# Substitutions in a nanobody designed against RimM

The target is the PRC barrel domain of ribosome maturation factor RimM from Syntrophus aciditrophicus.

Target sequence: GDEYYWRDLMGLQVVTEEGRFLGRIESIFPTGSNDVYVCAGGSREILLPAISDVILKIDLDKKEMVVRLLPGL

Starting nanobody, numbered sequentially along the chain: ELQLVESGGGLVQAGGSLTVSCAASGFTVSNVDTHWSRQAPGKERELVATILGSSPKMYADTVKGRFTISRDNAKNTLYLQMNSLKPEDTAMYYCARRNPSEIYGYYWGQGTQVTVSG

Co-folded model of the target and the binder:
Amino acid sequence: GDEYYWRDLMGLQVVTEEGRFLGRIESIFPTGSNDVYVCAGGSREILLPAISDVILKIDLDKKEMVVRLLPGL
Amino acid sequence: ELQLVESGGGLVQAGGSLTVSCAASGFTVSNVDTHWSRQAPGKERELVATILGSSPKMYADTVKGRFTISRDNAKNTLYLQMNSLKPEDTAMYYCARRNPSEIYGYYWGQGTQVTVSG
Repeated sequence: GDEYYWRDLMGLQVVTEEGRFLGRIESIFPTGSNDVYVCAGGSREILLPAISDVILKIDLDKKEMVVRLLPGL
Repeated sequence: ELQLVESGGGLVQAGGSLTVSCAASGFTVSNVDTHWSRQAPGKERELVATILGSSPKMYADTVKGRFTISRDNAKNTLYLQMNSLKPEDTAMYYCARRNPSEIYGYYWGQGTQVTVSG
């Protein structure tokens, strides 16, 4: 269902709501109080906070994470 | 005012189960990002399980298959059900709510101690 483990997120294809490819999850950066997913392999490196405003959908069958880039990301 | 109060910790034998609770006030647990973290003596705090406001649940690999995060909207309470407990699960367990004024910050409770003995 809607349950995910951090290792299962590694390597997922990261796309916007419009389908634009941003990269893949290459690592998780611990900050002591929250996780940041490092999205790389696209036009630039993007640090994605694991918050509901950013993480819109995770689909392990498609190996895809749909995100919304908030201002400043 | 925002409050998070953890309870339900205690001493449990390895292989046992325990549920810890986090009573929230000053906000509604539905539709907000919340999580459980833990800190063992001499170690850094680690994120254990997250439930996003949009309902996805995310778990650390170290608790795979053993822990379940949930919320009860009627009681405004976050839960962590812990099964198949191991001595390495011994830690102070904290619930947290995302701080909307910081992309990477959380409000924390004071914690509840879970001790797992052999």

All structures and binding outcomes here come from computed models of the complex, not from measurements.

## Round 1: M58E

Binder Met58, in CDR2, lightly contacts target Tyr4, Trp6, Tyr37, Ile55 and Ile58. Is complex formation favoured or disfavoured by M58E?

Result: Disfavoured, by prediction, so the starting design remains the current lead. The variant cannot be placed reliably on the target. These target residues form a largely hydrophobic pocket, where a carboxylate would probably lose water without gaining a charged partner.

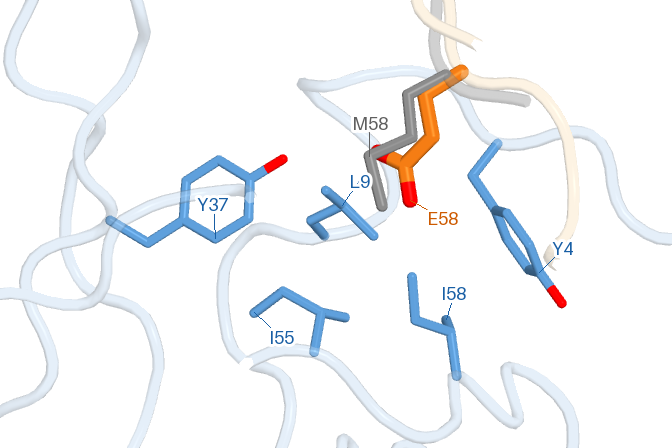
M58E laid onto the earlier design's pose, with the old side chain gray, the new one orange and target Tyr4, Leu9, Tyr37, Ile55 and Ile58 blue. Throughout, dashed lines are the polar contacts of just the one model drawn; some don't hold up in repeat predictions, and the text doesn't count them.

## Round 2: R98V

Binder Arg98, in CDR3, rests against target Ile51 and forms a salt bridge with Asp53. Claim: the R98V variant and the current lead bind about equally. True or false?

Result: False; the variant is predicted to bind worse and is dropped. Its position on the target is uncertain, but valine is short and uncharged, so loss of the salt bridge is a likely cause.

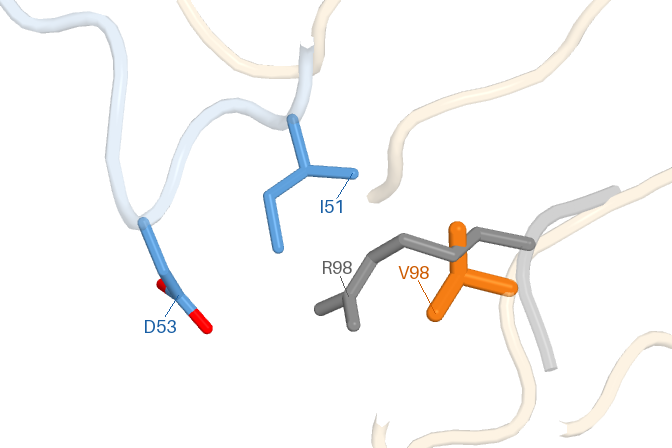
R98V with target Ile51 and Asp53.

## Round 3: D33Y

Binder Asp33, in CDR1, contacts target Ile51 and Ser52, hydrogen bonding to the serine's backbone and side chain. What's the binding verdict on D33Y?

Result: Unfavourable, with weaker predicted binding, so Asp33 stays. No dependable binding geometry emerges. A bulky ring probably cannot reproduce the short-range hydrogen bonds of a compact carboxylate.

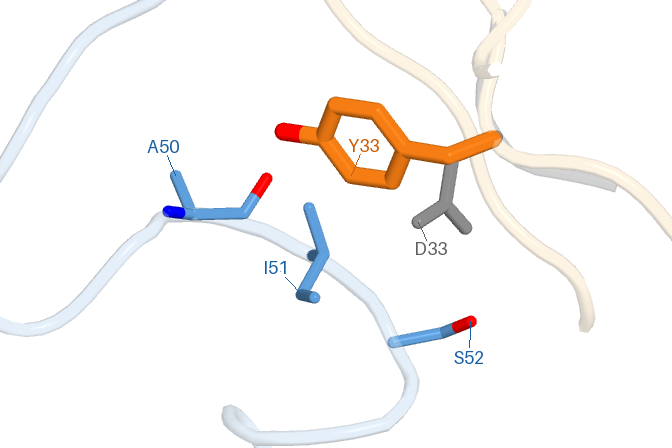
D33Y laid onto the earlier pose, beside target Ala50, Ile51 and Ser52.

## Round 4: Y104F

Binder Tyr104, in CDR3, lies against target Asn34, Val36 and Pro49, and its backbone hydrogen bonds to target Ser33. Is Y104F a gain-of-affinity substitution?

Result: No, predicted affinity is essentially unchanged, and the current lead stands. Phenylalanine still meets target Asn34 and Val36, though the Pro49 contact and Ser33 bond drop out. This suggests that the hydroxyl contributes little.

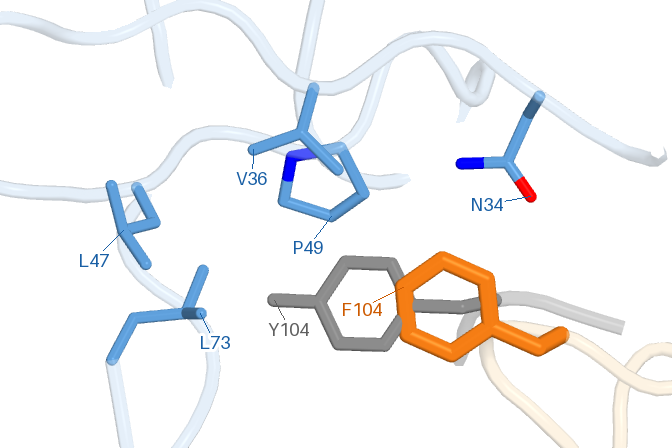
Y104F with target Asn34, Val36 and Pro49.

## Round 5: Y106Q

Binder Tyr106, in CDR3, leans on the target loop at Ser33 and Asn34. What's the verdict on Y106Q?

Result: Neutral. Modelled binding is about the same, and Tyr106 stays. Glutamine touches target Ser33 and hydrogen bonds to its backbone and to Asn34, while binder Ala60 loses contact with target Trp6. On this polar loop, hydrogen bonding may compensate for lost ring packing.

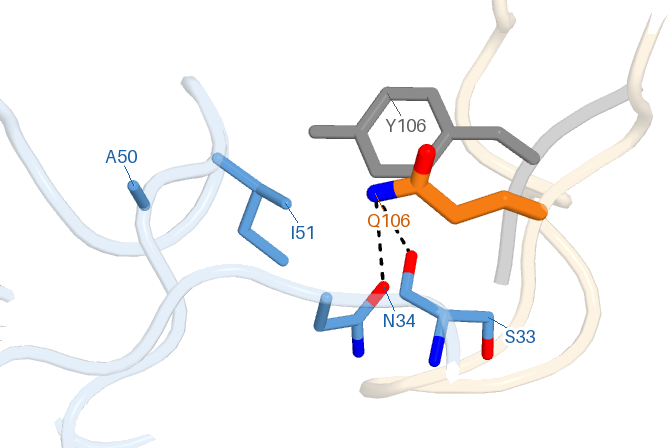
Y106Q with target Ser33 and Asn34.

## Round 6: L52Q/P56T

In CDR2, binder Leu52 contacts target Ile51 and Ser52, and binder Pro56 sits against target Tyr4. Is the L52Q/P56T variant worse at binding than the current lead?

Result: Yes, it is predicted to be worse, and neither substitution is kept. The model is too uncertain to assign new contacts. Both put polar groups against largely nonpolar surfaces, a plausible cost, but their effects cannot be separated.

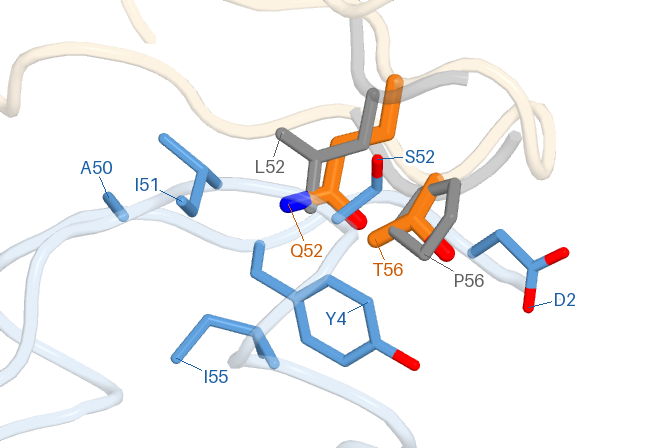
L52Q/P56T laid onto the earlier pose, near target Tyr4, Ile51 and Ser52.

## Round 7: D33F

Binder Asp33 touches target Ile51 and hydrogen bonds to Ser52. Is complex formation favoured or disfavoured by D33F?

Result: Disfavoured in the prediction, so the current lead is unchanged. The variant has no trustworthy placement. Since phenylalanine and tyrosine both fare worse, tyrosine's hydroxyl is an unlikely culprit; ring bulk or the missing carboxylate fits better.

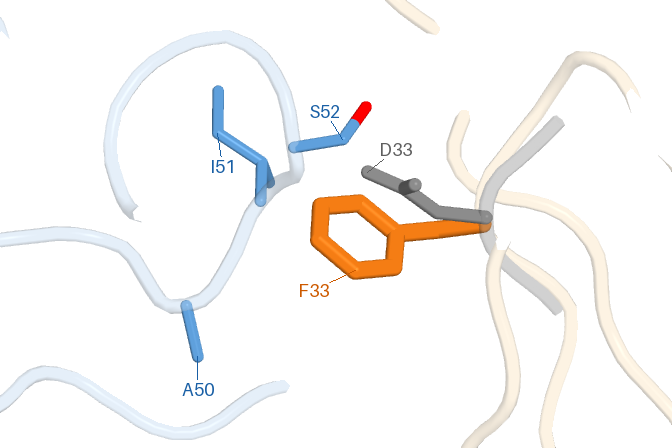
D33F laid onto the earlier pose, beside target Ala50, Ile51 and Ser52.

## Round 8: D33I

Isoleucine replaces the same binder aspartate, next to target Ile51 and Ser52. Claim: the D33I variant and the current lead bind about equally. True or false?

Result: False; computed binding is worse, and Asp33 is retained. Again the geometry is unresolved. Even a smaller, non-aromatic replacement costs binding in the model, which points to the hydrogen bonding with target Ser52 as the shared loss.

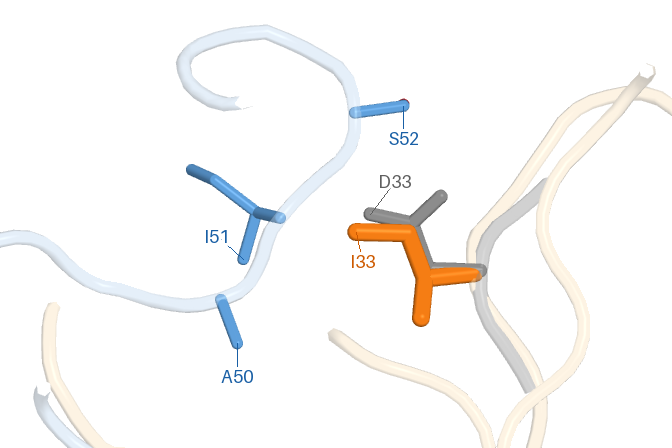
D33I laid onto the earlier pose, beside target Ala50, Ile51 and Ser52.

## Round 9: M58I

Binder Met58 grazes the pocket formed by target Tyr4, Trp6, Tyr37, Ile55 and Ile58. What's the binding verdict on M58I?

Result: Favourable, with far stronger predicted binding, and the variant becomes the current lead. Isoleucine also contacts the pocket lightly, trading target Ile55 for Leu9. Binder Leu52 shifts from target Ser52 to Ile55, and binder Asp61 replaces Ala60 against target Trp6. These modest changes do not explain so large a gain. Possibly a compact, branched side chain suits the pocket and has less flexibility to lose than methionine.

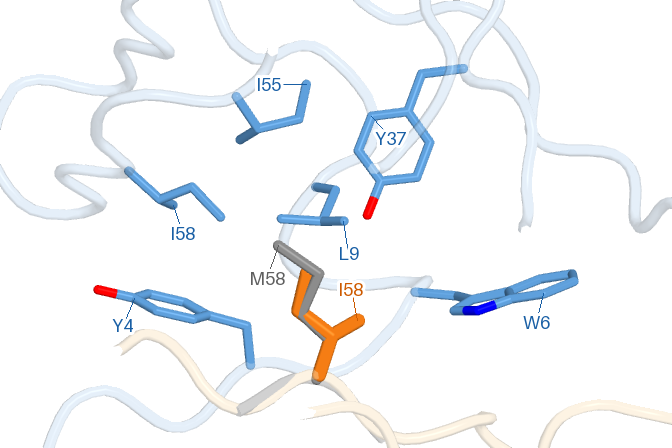
M58I with target Tyr4, Trp6, Leu9, Tyr37, Ile55 and Ile58.

## Round 10: I58Y/Y106T

Binder Ile58 brushes target Tyr4, Trp6, Leu9, Tyr37 and Ile58, while binder Tyr106 meets target Ser33 and Asn34. Is I58Y/Y106T a gain-of-affinity pair?

Result: No, it greatly reduces predicted affinity and is discarded. No reliable contacts can be read from the model. Tyrosine may be too large for the pocket, and position 106 has tolerated glutamine, but threonine there is untested alone and could share the blame.

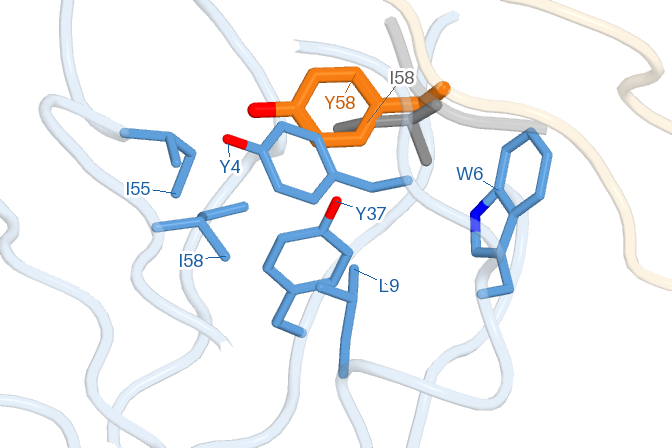
I58Y with target Tyr4, Trp6, Leu9 and Tyr37.

## Round 11: L52I

Binder Leu52 now rests against target Ile51 and Ile55. What's the verdict on L52I?

Result: Neutral. Predicted binding hardly changes, so Leu52 stays. Isoleucine keeps those contacts and adds target Ala50 and Ser52, while binder Ile58 settles against target Tyr4. Either hydrophobic isomer seems adequate here, and added contacts need not mean a better design.

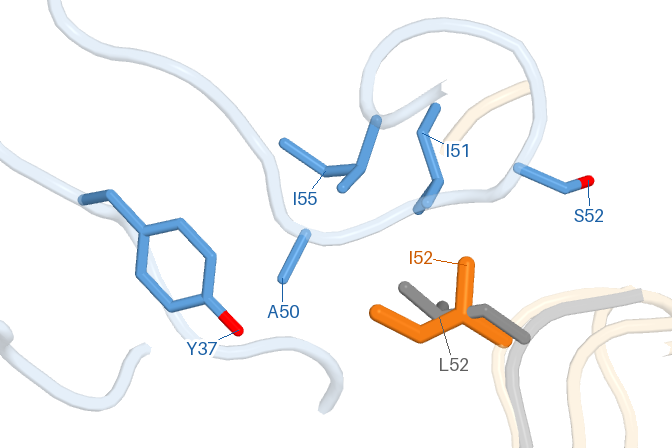
L52I with target Ala50, Ile51, Ser52 and Ile55.

## Round 12: Y59R/I103F

Binder Tyr59, in CDR2, contacts target Glu3 and Tyr5 and makes backbone-to-backbone hydrogen bonds with Tyr4 and Trp6. Binder Ile103, in CDR3, touches target Pro49 and Leu70. Is the Y59R/I103F variant worse at binding than the current lead?

Result: Yes, it is predicted to be far worse and is set aside. Arg59 keeps the packing and adds a salt bridge to target Glu3, but loses the backbone bond to Trp6. Phe103 retains only target Leu70. Binder Asp61 loses its bond to the target Arg7 backbone, while binder Tyr106 gains one to target Asn34. Frayed backbone pairing, poorer CDR3 packing or both may outweigh the new interactions.

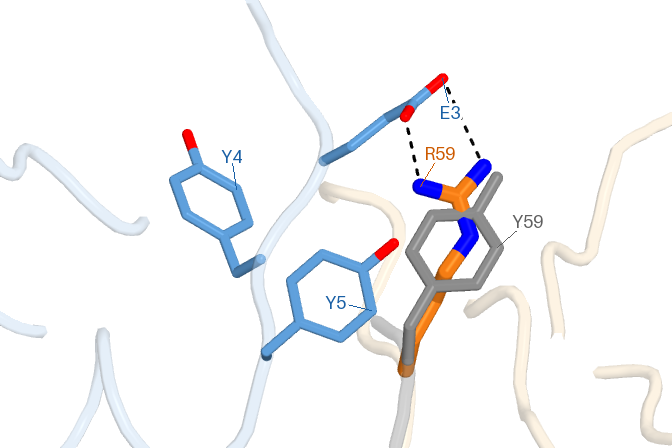
Y59R with target Glu3, Tyr4 and Tyr5.

## Round 13: R98Y/Y104W

Binder Arg98 touches target Ile51 and pairs with Asp53, and binder Tyr104 contacts target Asn34 and Pro49. Is complex formation favoured or disfavoured by R98Y/Y104W?

Result: Disfavoured in the model, so the current lead holds. Tyr98 keeps target Ile51 without the salt bridge, and Trp104 adds target Val36. Binder Ile103 gains target Leu73, binder Leu52 loses target Ile55, and binder Ala60 replaces Asp61 against target Trp6. The missing charge pair would fit the R98V outcome, although tryptophan may also contribute.

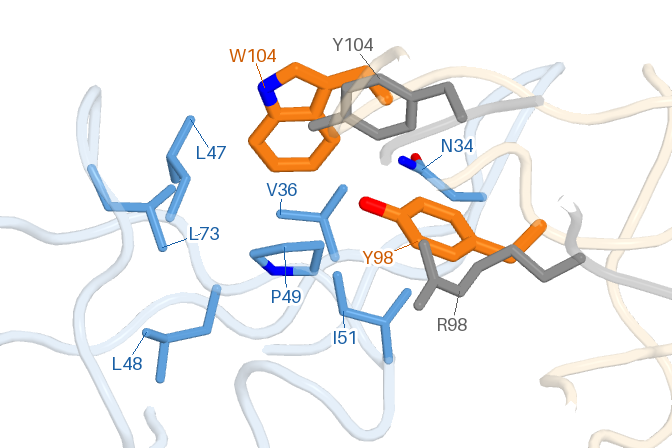
R98Y/Y104W with target Asn34, Val36, Pro49 and Ile51.

## Round 14: S54N

Binder Ser54, in CDR2, has no consistent contact with the target. Claim: the S54N variant and the current lead bind about equally. True or false?

Result: False; the variant is predicted to bind better, and S54N joins M58I in the current lead. Asn54 touches target Ser52 and hydrogen bonds to the Ile55 backbone. Binder Tyr104 gains target Val36 and binder Tyr106 bonds to target Asn34, while binder His35 loses a bond to the target Ser33 backbone. The longer amide probably spans a gap that serine cannot.

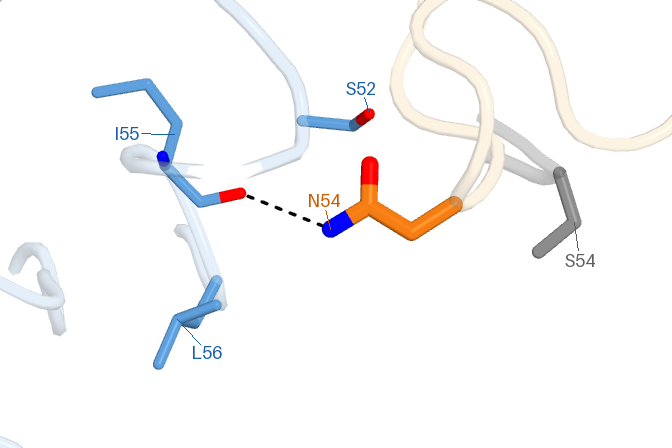
S54N with target Ser52, Ile55 and Leu56.

## Round 15: G53Q

Binder Gly53, in CDR2, makes only glancing contact with target Ser52. What's the binding verdict on G53Q?

Result: Unfavourable, with weaker computed binding, so Gly53 stays. Glutamine still only skims target Ser52. Binder Asp33 loses target Ile51, while the binder Tyr104 backbone gains a bond to target Ser33. The contacts give no clear explanation; a side chain here may crowd its neighbours or strain the loop.

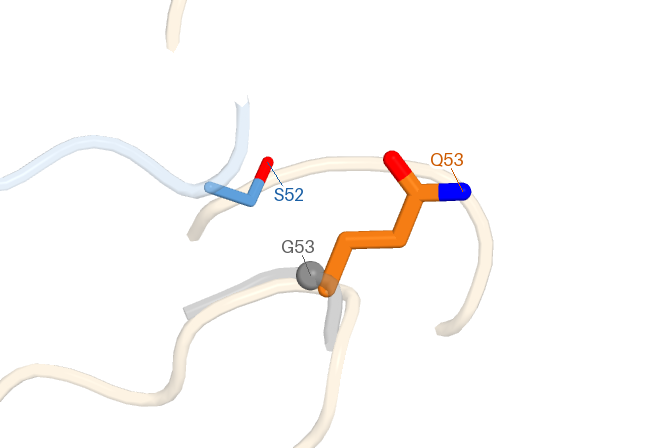
G53Q with target Ser52.

## Round 16: H35R

Binder His35, in CDR1, lies just within reach of target Ser33. Is H35R a gain-of-affinity substitution?

Result: No, it reduces predicted affinity and is not kept. Arginine hydrogen bonds to the target Ser33 backbone, and binder Ala60 regains target Trp6, but binder Tyr104 loses target Val36. Accommodating a long, charged side chain may cost more than the hydrogen bond returns.

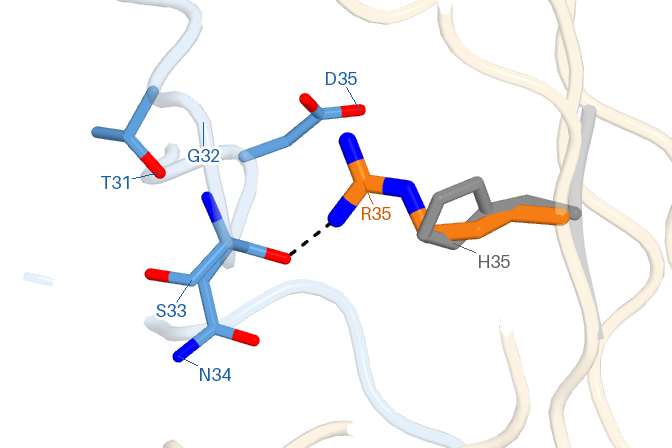
H35R with the target loop from Thr31 to Asp35.

## Round 17: P56I/I103V

Binder Pro56 sits against target Tyr4, and binder Ile103 contacts target Pro49, Ile51 and Leu70. What's the verdict on P56I/I103V?

Result: Favourable. Predicted binding improves, and both substitutions enter the current lead. Ile56 keeps target Tyr4, and Val103 keeps target Pro49 and Ile51 but not Leu70. Binder Leu52 moves from target Ile55 to Ser52, and binder Asp33 approaches the like charge of target Asp53. These contacts do not explain the gain. A better hydrophobic fit is possible, but neither substitution can be credited alone.

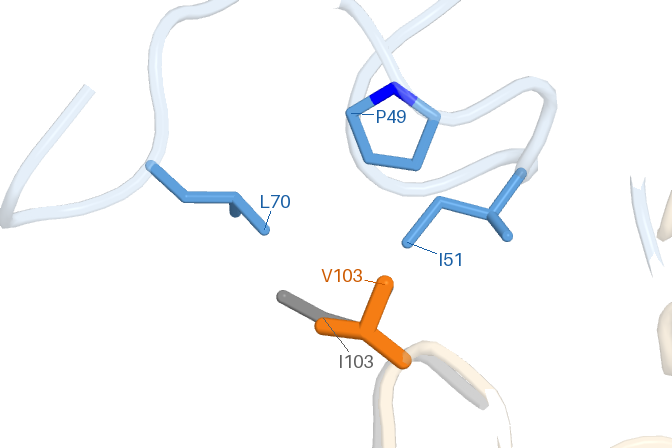
I103V with target Pro49, Ile51 and Leu70.

## The best design and what the target wants

The best of the series carries S54N/P56I/M58I/I103V. It is predicted to bind far better than the start, with a confidently modelled interface.

Final sequence: ELQLVESGGGLVQAGGSLTVSCAASGFTVSNVDTHWSRQAPGKERELVATILGNSIKIYADTVKGRFTISRDNAKNTLYLQMNSLKPEDTAMYYCARRNPSEVYGYYWGQGTQVTVSG

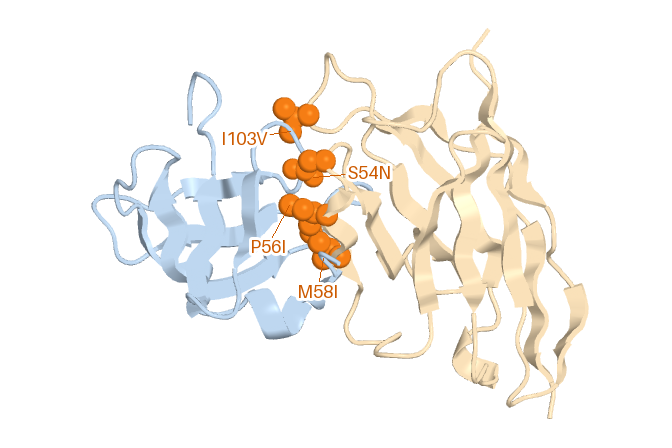
The whole final complex, with the target pale blue, the binder pale orange and side chains that differ from the start as orange spheres.

The predictions favour a binder whose Lys57 and Tyr59 pair backbone to backbone with the target stretch from Asp2 to Trp6. Salt bridges flank this pairing, from binder Lys57 to target Glu3 and from binder Asp61 to target Arg7. At binder position 58, compact, hydrophobic isoleucine gives the largest predicted gain.

Around target Ile51 to Ile55, the models favour binder Asp33 and Asn54 for hydrogen bonding, Arg98 for its salt bridge, leucine or isoleucine at 52 and glycine at 53. Binder Ile56 and Val103 are favoured as a pair. There is more latitude in the binder at 104, which accepts tyrosine or phenylalanine, and at 106, which accepts tyrosine or glutamine.

The predictions argue against glutamate at binder position 58, aromatic or hydrophobic residues at 33, valine at 98, glutamine at 53 and arginine at 35. Polar residues at 52 and 56, and the combinations I58Y/Y106T, Y59R/I103F and R98Y/Y104W, are also disfavoured, though that evidence comes only from pairs.